The binder covers a patch of its target where an acidic helix lies beside a short strand of hydrophobic and aromatic residues. The target is D-glycero-beta-D-manno-heptose 1,7-bisphosphate 7-phosphatase from an uncultured Shewanella species, and the binder is a nanobody. All structures and binding effects here are computed; none was measured in a laboratory.

Target sequence: MDRAVFLDRDGVINKDHGYVYQVDDFEYIEGVFDACLSLKAMGFKLAVVTNQSGIARGLYTEDDFHQLTEWMDWNFADKGVDLDGIYYCPHHETAGLGEYQCECECRKPKAGMFKTASQFLNLDLSSSVMVGDKRDDMLAAQTAGIPIRILVRTGKTVTEEAIAASTVVLDSIANVPDYLASLE

Starting nanobody: QVQLVESGGGLVQAGGSLRLSCAASGSLSSRYYMGWYRQAPGKQRELVAVISSDGETKYADSVEGRSTISSDNAKNTVYLQLSSLKPEDTAVYYCNARWWDGGVYYIKQSYWGQGTQVTVSS

Predicted complex (target, then binder):
Amino acid sequence: MDRAVFLDRDGVINKDHGYVYQVDDFEYIEGVFDACLSLKAMGFKLAVVTNQSGIARGLYTEDDFHQLTEWMDWNFADKGVDLDGIYYCPHHETAGLGEYQCECECRKPKAGMFKTASQFLNLDLSSSVMVGDKRDDMLAAQTAGIPIRILVRTGKTVTEEAIAASTVVLDSIANVPDYLASLE
Amino acid sequence: QVQLVESGGGLVQAGGSLRLSCAASGSLSSRYYMGWYRQAPGKQRELVAVISSDGETKYADSVEGRSTISSDNAKNTVYLQLSSLKPEDTAVYYCNARWWDGGVYYIKQSYWGQGTQVTVSS
């Protein structure tokens, strides 16, 4: 079984401008491509796990999300980085339109996207890592049995609750490869 | 499930050319992109070239002007033509395909071939 670094999108890969669904609003976090390249070189699979409640709220469509995501994945490929999987949740329990308003298993802090990724990518979650910017990222990873939970400062303001659920706080994803290398 | 089989590797003299092929089998999505990566001994795996399902291409700087990636969608096959080969191009070349699964939970899958050896002698 392989090990993975799980990545939130907003606040980890790109700046969290709120409901980012267009290329013009998608601003990469400095050093993200180099960091991901290094993680791949260390033998990690990379899996993106992102809540996209803007779909549930009717702010953009699944097609909008798919087009942006294909563009993002192409940019990573251009830099030599294969993102092994990309998983999202379009739902919200209370703020959704139609079928998107529901209680699902995929929305963080639930662990559904991590479990799906583990099945498709044949992952050992007990050897894996989560990089997120908020409490729900840390809790979802904890529920999934992920032992290294990295909270970064490039997204939402770091809270005491997020810190308590994390195992380490780093300034950004750019610091993740050196941190993980220090543990080996 | 997609399987990728590379062919066309081998020994070639510096300044020569090779054409690598990657045949994809299994259920194919209409939305995909395929590419070639290479890994020299003791080095990291690096991108060589990528082609999207709509024909857009990208090349690593190290092979730009010396390589052409193309596709034959009827055969589900992607080709990499390498020319003006240098000893530095010696590596195992891997085919990569990225398929998009449709569904409520959007899932992107990535597949790799077993690799084909390219050796460039002086």

Residues are numbered sequentially along each chain, not by an antibody scheme. The target's helix presents E70, D73, W74 and D78, a following loop carries D82, and the strand runs from I86 to Y88, with F120 nearby. Each candidate mutates the working design, the best nanobody so far, and is compared with it.

## Candidate 1

Binder I107, in CDR3, only grazes target I86. How would binding shift with I107Y?

It would probably stay about the same. The tyrosine packs against target Y87 and F120, but binder K58 loses target W74, and binder Y105 trades target H91 for G112 and T116. Gains and losses may cancel, and the mutation is not kept.

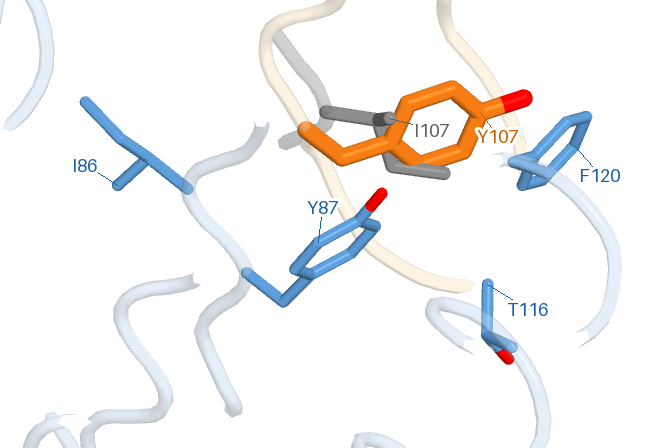
I107Y beside target I86, Y87, T116 and F120, with the old side chain gray, the new one orange and target residues blue. Dashes in these pictures mark polar contacts in a single prediction; some don't hold up in repeat predictions, and the text doesn't count them.

## Candidate 2

Binder S110, in CDR3, hydrogen-bonds to target D82. What is the expected effect of S110K?

Binding is expected to diminish, and the complex cannot be modelled with confidence. Lysine could in principle pair with aspartate, but it may be too long for the space serine occupies.

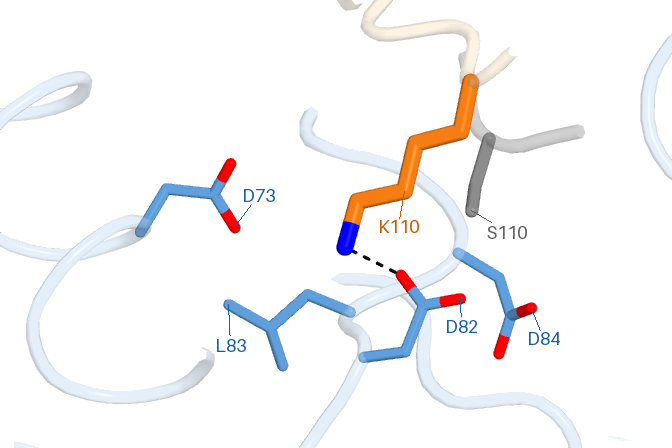
S110K with target D73, D82, L83 and D84.

## Candidate 3

Binder E56, in CDR2, brushes target W74. What does E56D do to recognition?

Predicted recognition looks essentially the same. The shorter aspartate makes no stable contact, and glutamate apparently had little to lose. The working design stands.

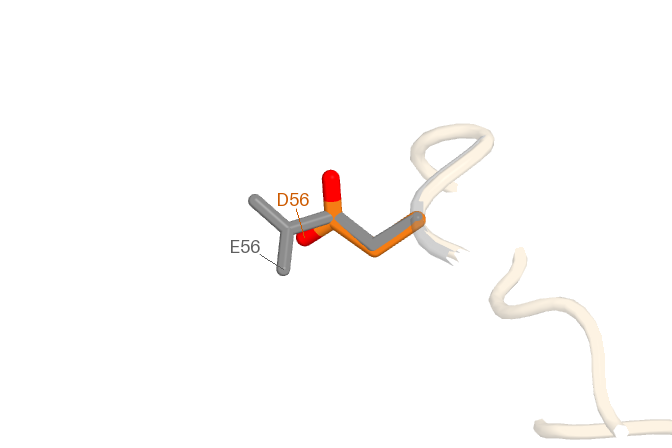
E56D, with the old binder laid onto the new pose and no target residue close enough to draw.

## Candidate 4

Binder S52, in CDR2, rests against target W74. Does S52R improve recognition?

No, predicted recognition is about level, so serine stays. Arginine only skims W74 and forms no salt bridge, which may be why its charge brings no benefit. Binder W100 and Y105 also lose target D73 and H91, respectively.

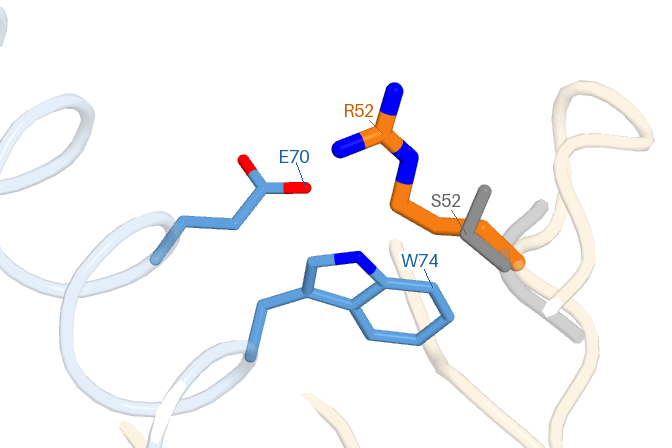
S52R with target E70 and W74.

## Candidate 5

Binder S52 meets target W74; in CDR3, Y106 lightly touches the target's strand and Q109 lies against target F120. True or false: S52I+Y106I+Q109F binds about as well as the working design?

False; it is predicted to bind worse. All three replacements are hydrophobic, but without a reliable model of the complex, the loss cannot be traced to any one.

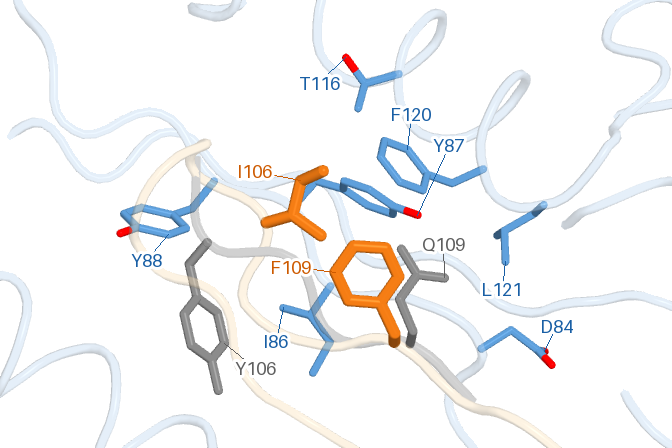
Y106I and Q109F with target I86, Y87, Y88 and F120.

## Candidate 6

Binder Y33, in CDR1, packs against target D73 and W74. How would Y33M change engagement?

Modelled engagement weakens, and the binder's placement becomes uncertain. Flexible methionine probably cannot replace a flat ring against the helix, and it lacks tyrosine's hydroxyl.

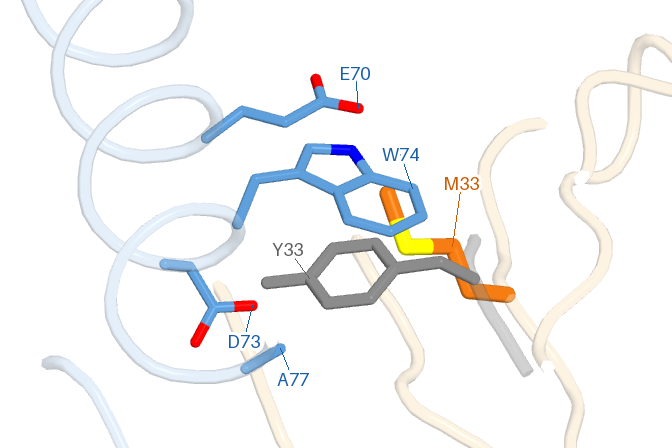
Y33M with target E70, D73, W74 and A77.

## Candidate 7

Binder S52 and E56 border target W74, while W100 in CDR3 covers target T69, E70, D73 and I86. How would binding shift with S52H+E56D+W100S?

It would likely weaken, and no dependable binding arrangement emerges. E56D was neutral alone. Removing the broad tryptophan ring is a plausible cause, though S52H may contribute.

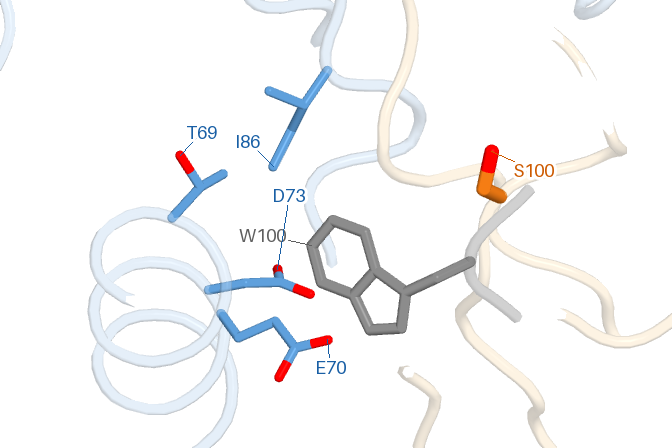
W100S with target T69, E70, D73 and I86.

## Candidate 8

Binder N96, at the base of CDR3, makes only glancing contact with target D82. What should N96I do to binding?

It is expected to reduce binding, and the modelled complex is unreliable. So slight a contact does not explain the loss; asparagine may help shape the loop.

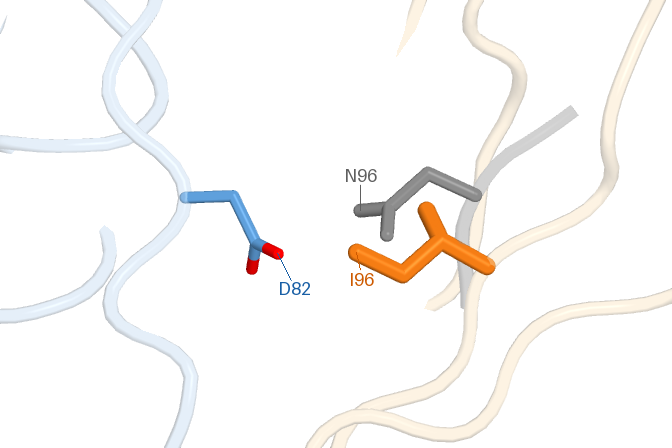
N96I near target D82.

## Candidate 9

Binder Y33 lies against target D73 and W74. How does Y33R affect recognition?

Predicted recognition suffers, with no clear placement of the binder. A positive charge might seem suited to this acidic helix, but arginine fares poorly, as methionine did. Both results suggest that the tyrosine ring matters.

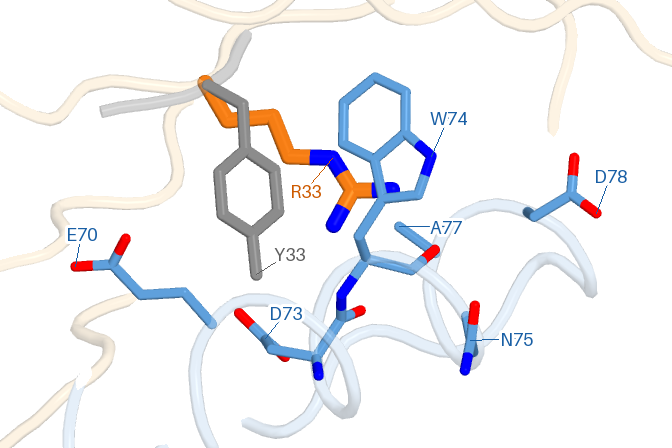
Y33R, laid onto the earlier design's pose, with target E70, D73, W74 and D78.

## Candidate 10

In the binder's CDR3, V104 has no lasting contact, Y106 grazes the target's strand and S110 hydrogen-bonds to target D82. Does V104S+Y106R+S110E improve recognition?

No, recognition is predicted to worsen, and the complex is poorly defined. Glutamate could repel D82 or, like lysine, be too long, but the other mutations may share the blame.

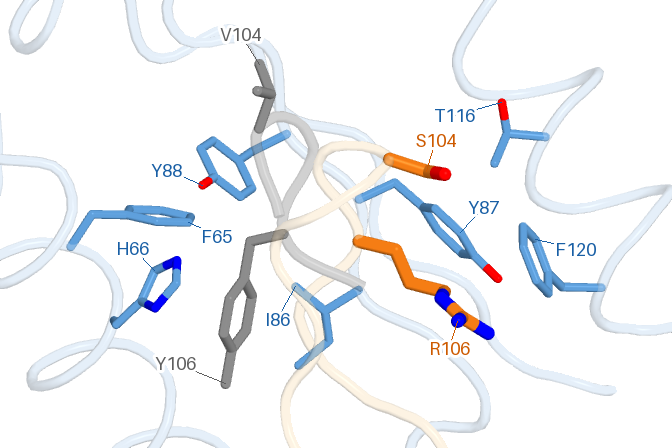
Y106R and V104S with target F65, H66, I86, Y87 and Y88.

## Candidate 11

Binder N96 brushes target D82, and Q109 meets target F120. Binder R98, also in CDR3, forms a salt bridge with D82, packs on target A77 and hydrogen-bonds to the target's V81 backbone. Is it true that N96K+R98Y+Q109E leaves binding about equal?

No, this variant is predicted to bind worse, and its position on the target is uncertain. Tyrosine cannot keep the salt bridge, a likely cost that is not tested separately.

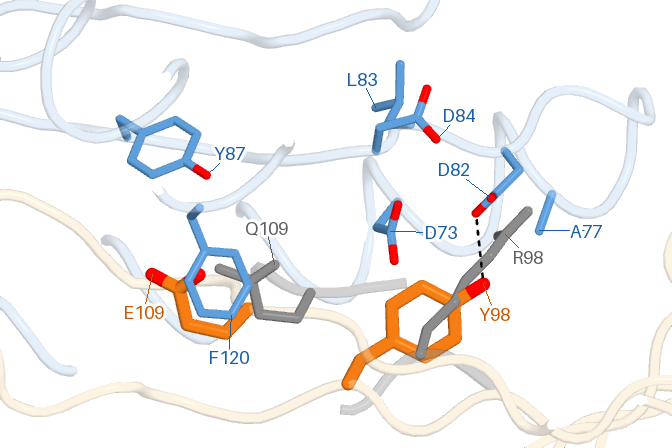
R98Y and Q109E with target D73, A77, D82, Y87 and F120.

## Candidate 12

Binder I51, in CDR2, skims target W74, W100 spans the target's helix and I86, and Y106 brushes the strand. How would I51Y+W100K+Y106L change engagement?

Computed engagement weakens, leaving no trustworthy model of the contacts. Two aromatic rings leave CDR3 while a bulky one enters CDR2, and any of these changes could be responsible.

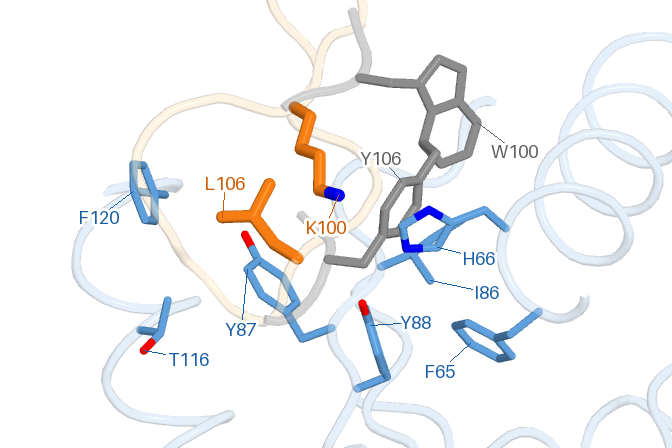
Y106L and W100K with target F65, H66, I86, Y87 and Y88.

## Candidate 13

Binder K58, in CDR2, packs against target W74 and D78, and I107 grazes target I86. In CDR3, K108 forms salt bridges with target D73 and D82, hydrogen-bonds to the target's L83 backbone, and both packs and pairs backbones with I86. How would binding shift with K58Y+I107Y+K108V?

It would probably strengthen, and this becomes the working design. The binder shifts on the target. Y58 keeps the packing and adds a hydrogen bond to D78, Y107 meets target Y87 and F120, and V108 retains the I86 contacts.

The lysine's salt bridges and binder S110's hydrogen bond are gone, so neither appears essential. I107Y alone was neutral, but the gain cannot be assigned to one mutation.

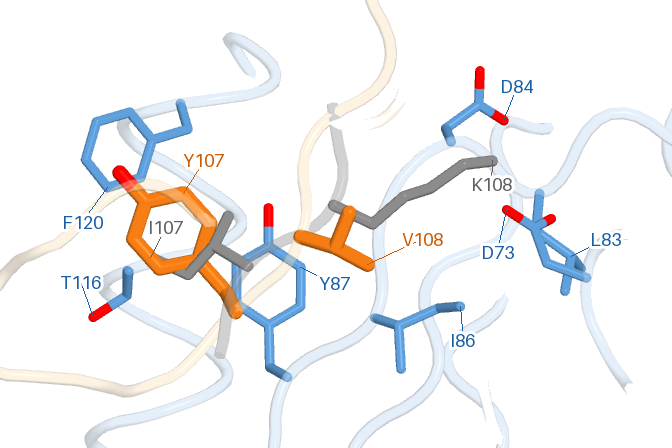
K108V and I107Y with target D73, I86, Y87 and F120.

## Candidate 14

Binder V108 packs against target I86 and shares a backbone hydrogen bond with it. What is the expected effect of V108L?

It is expected to enhance binding greatly, and it is carried forward. Leucine makes the same kinds of contact, so these alone do not explain the size of the gain. Its longer hydrophobic side chain may fit better against I86 and reseat the binder.

Elsewhere, binder Y58 gains a hydrogen bond to target N75. Binder D61 gains a backbone hydrogen bond with target D78, despite their like charges, while some packing on target H66 and D73 is lost.

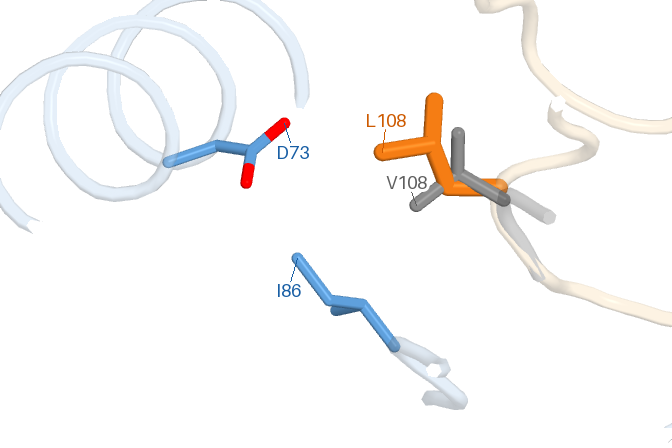
V108L with target D73 and I86.

## Candidate 15

Binder Y58 packs against target W74 and D78 and hydrogen-bonds to target N75 and D78. What does Y58I do to recognition?

Predicted recognition suffers badly, so tyrosine stays. Isoleucine keeps only W74, and binder L47 and D61 also lose D78. New contacts with target D84 and Y87 do not compensate. Tyrosine's reach and hydroxyl probably secure this end of the helix.

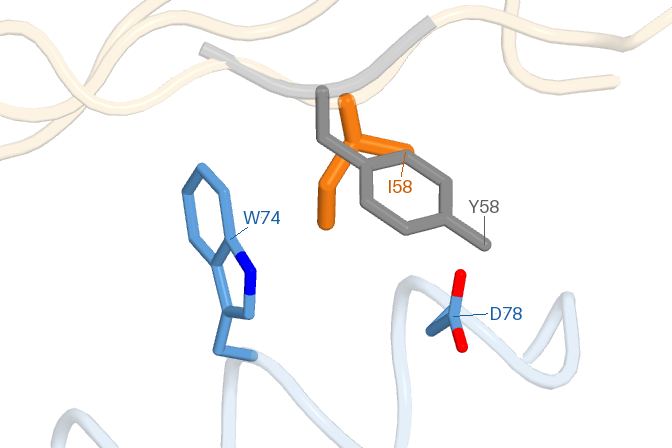
Y58I, with the old binder laid onto the new pose, beside target W74 and D78.

## Candidate 16

Binder E56 still has only a faint contact with target W74. Does E56R improve recognition?

Yes, predicted recognition improves, and the mutation joins the working design. Arginine forms a salt bridge with target E70 and packs against W74. Since aspartate changed little here, the benefit probably comes from a long, positive side chain reaching the acidic helix.

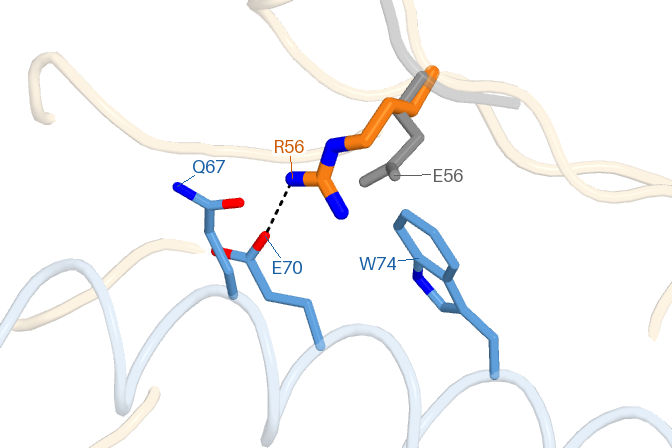
E56R with target Q67, E70 and W74.

## Candidate 17

In CDR1, binder Y32 has no stable contact, while Y33 packs on target E70 and W74 and hydrogen-bonds to target D73. Binder Y106 now lies against target E62, Y88, P90 and H91, hydrogen-bonding to H91 and, backbone to backbone, to Y88. True or false: Y32E+Y33D+Y106P binds about equally well?

False; it is predicted to bind far worse. The binder shifts, with E32 near target E70 and D33 near target D73, where like charges probably repel, although D33 hydrogen-bonds to W74. P106 makes only light contacts, and binder R31 loses a salt bridge with target D63. The individual costs are not separated.

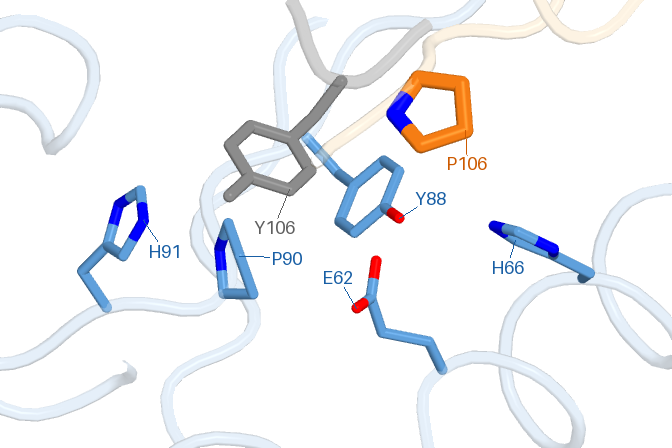
Y106P, one of this candidate's mutations, with target E62, H66, Y88, P90 and H91.

## Candidate 18

Binder Y106 contacts target E62, Y88, P90 and H91. How would Y106P alone change engagement?

Modelled engagement weakens, and the mutation is dropped. Proline keeps the backbone bond to Y88 and packs on Y88 and P90, but loses E62 and H91, probably for want of tyrosine's reach and hydroxyl. The loss is smaller than with Y32E+Y33D included, suggesting that the acidic pair adds its own penalty.

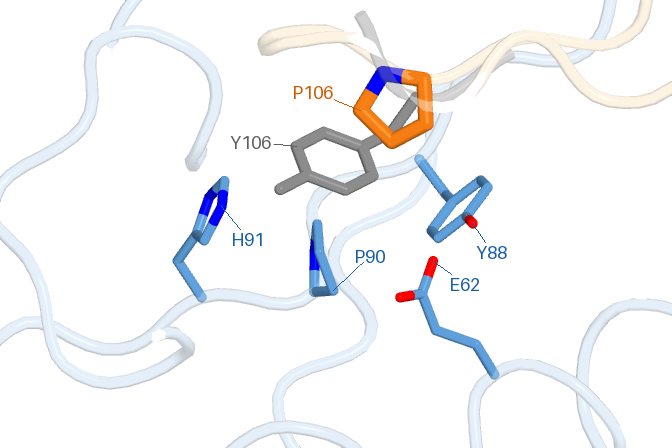
Y106P with target E62, Y88, P90 and H91.

## The resulting design

The best design is candidate 16, which carries E56R+K58Y+I107Y+K108L. It is predicted to bind far better than the starting nanobody, with a confidently modelled interface.

Final sequence: QVQLVESGGGLVQAGGSLRLSCAASGSLSSRYYMGWYRQAPGKQRELVAVISSDGRTYYADSVEGRSTISSDNAKNTVYLQLSSLKPEDTAVYYCNARWWDGGVYYYLQSYWGQGTQVTVSS

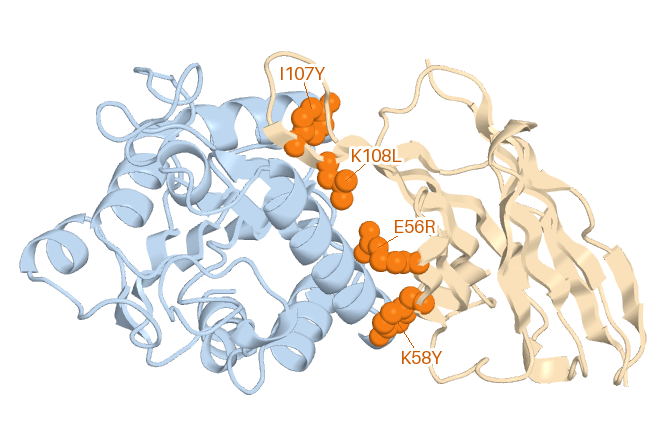
The final complex, with the target pale blue, the binder pale orange and the side chains that differ from the start as orange spheres.

Along the target's helix, the predictions favor aromatic and positive side chains in particular places. Binder Y33 and Y58 combine packing on target W74 with hydrogen bonds to target D73 and D78, respectively. Binder R56 pairs with target E70. Binder R31 bridges to target D63 and E70, R98 bridges to D73 and D82, and W100 covers F65, H66, T69 and Y88, though none of these three was mutated alone.

Along the target's strand, the predictions favor backbone pairing supported by hydrophobic packing. Binder position 108 does much better with leucine than valine against target I86, and position 106 prefers tyrosine to proline against Y88 and H91. Binder Y107 covers target Y87 and F120, though it brought no gain by itself.

The predictions argue against replacing binder Y33, Y58 or Y106, making CDR1 more acidic, or putting isoleucine at 96 or lysine at 110. Positive charge is no general remedy on this acidic surface: it helps at 56, where it reaches a partner, but is neutral at 52 and unfavorable at 33.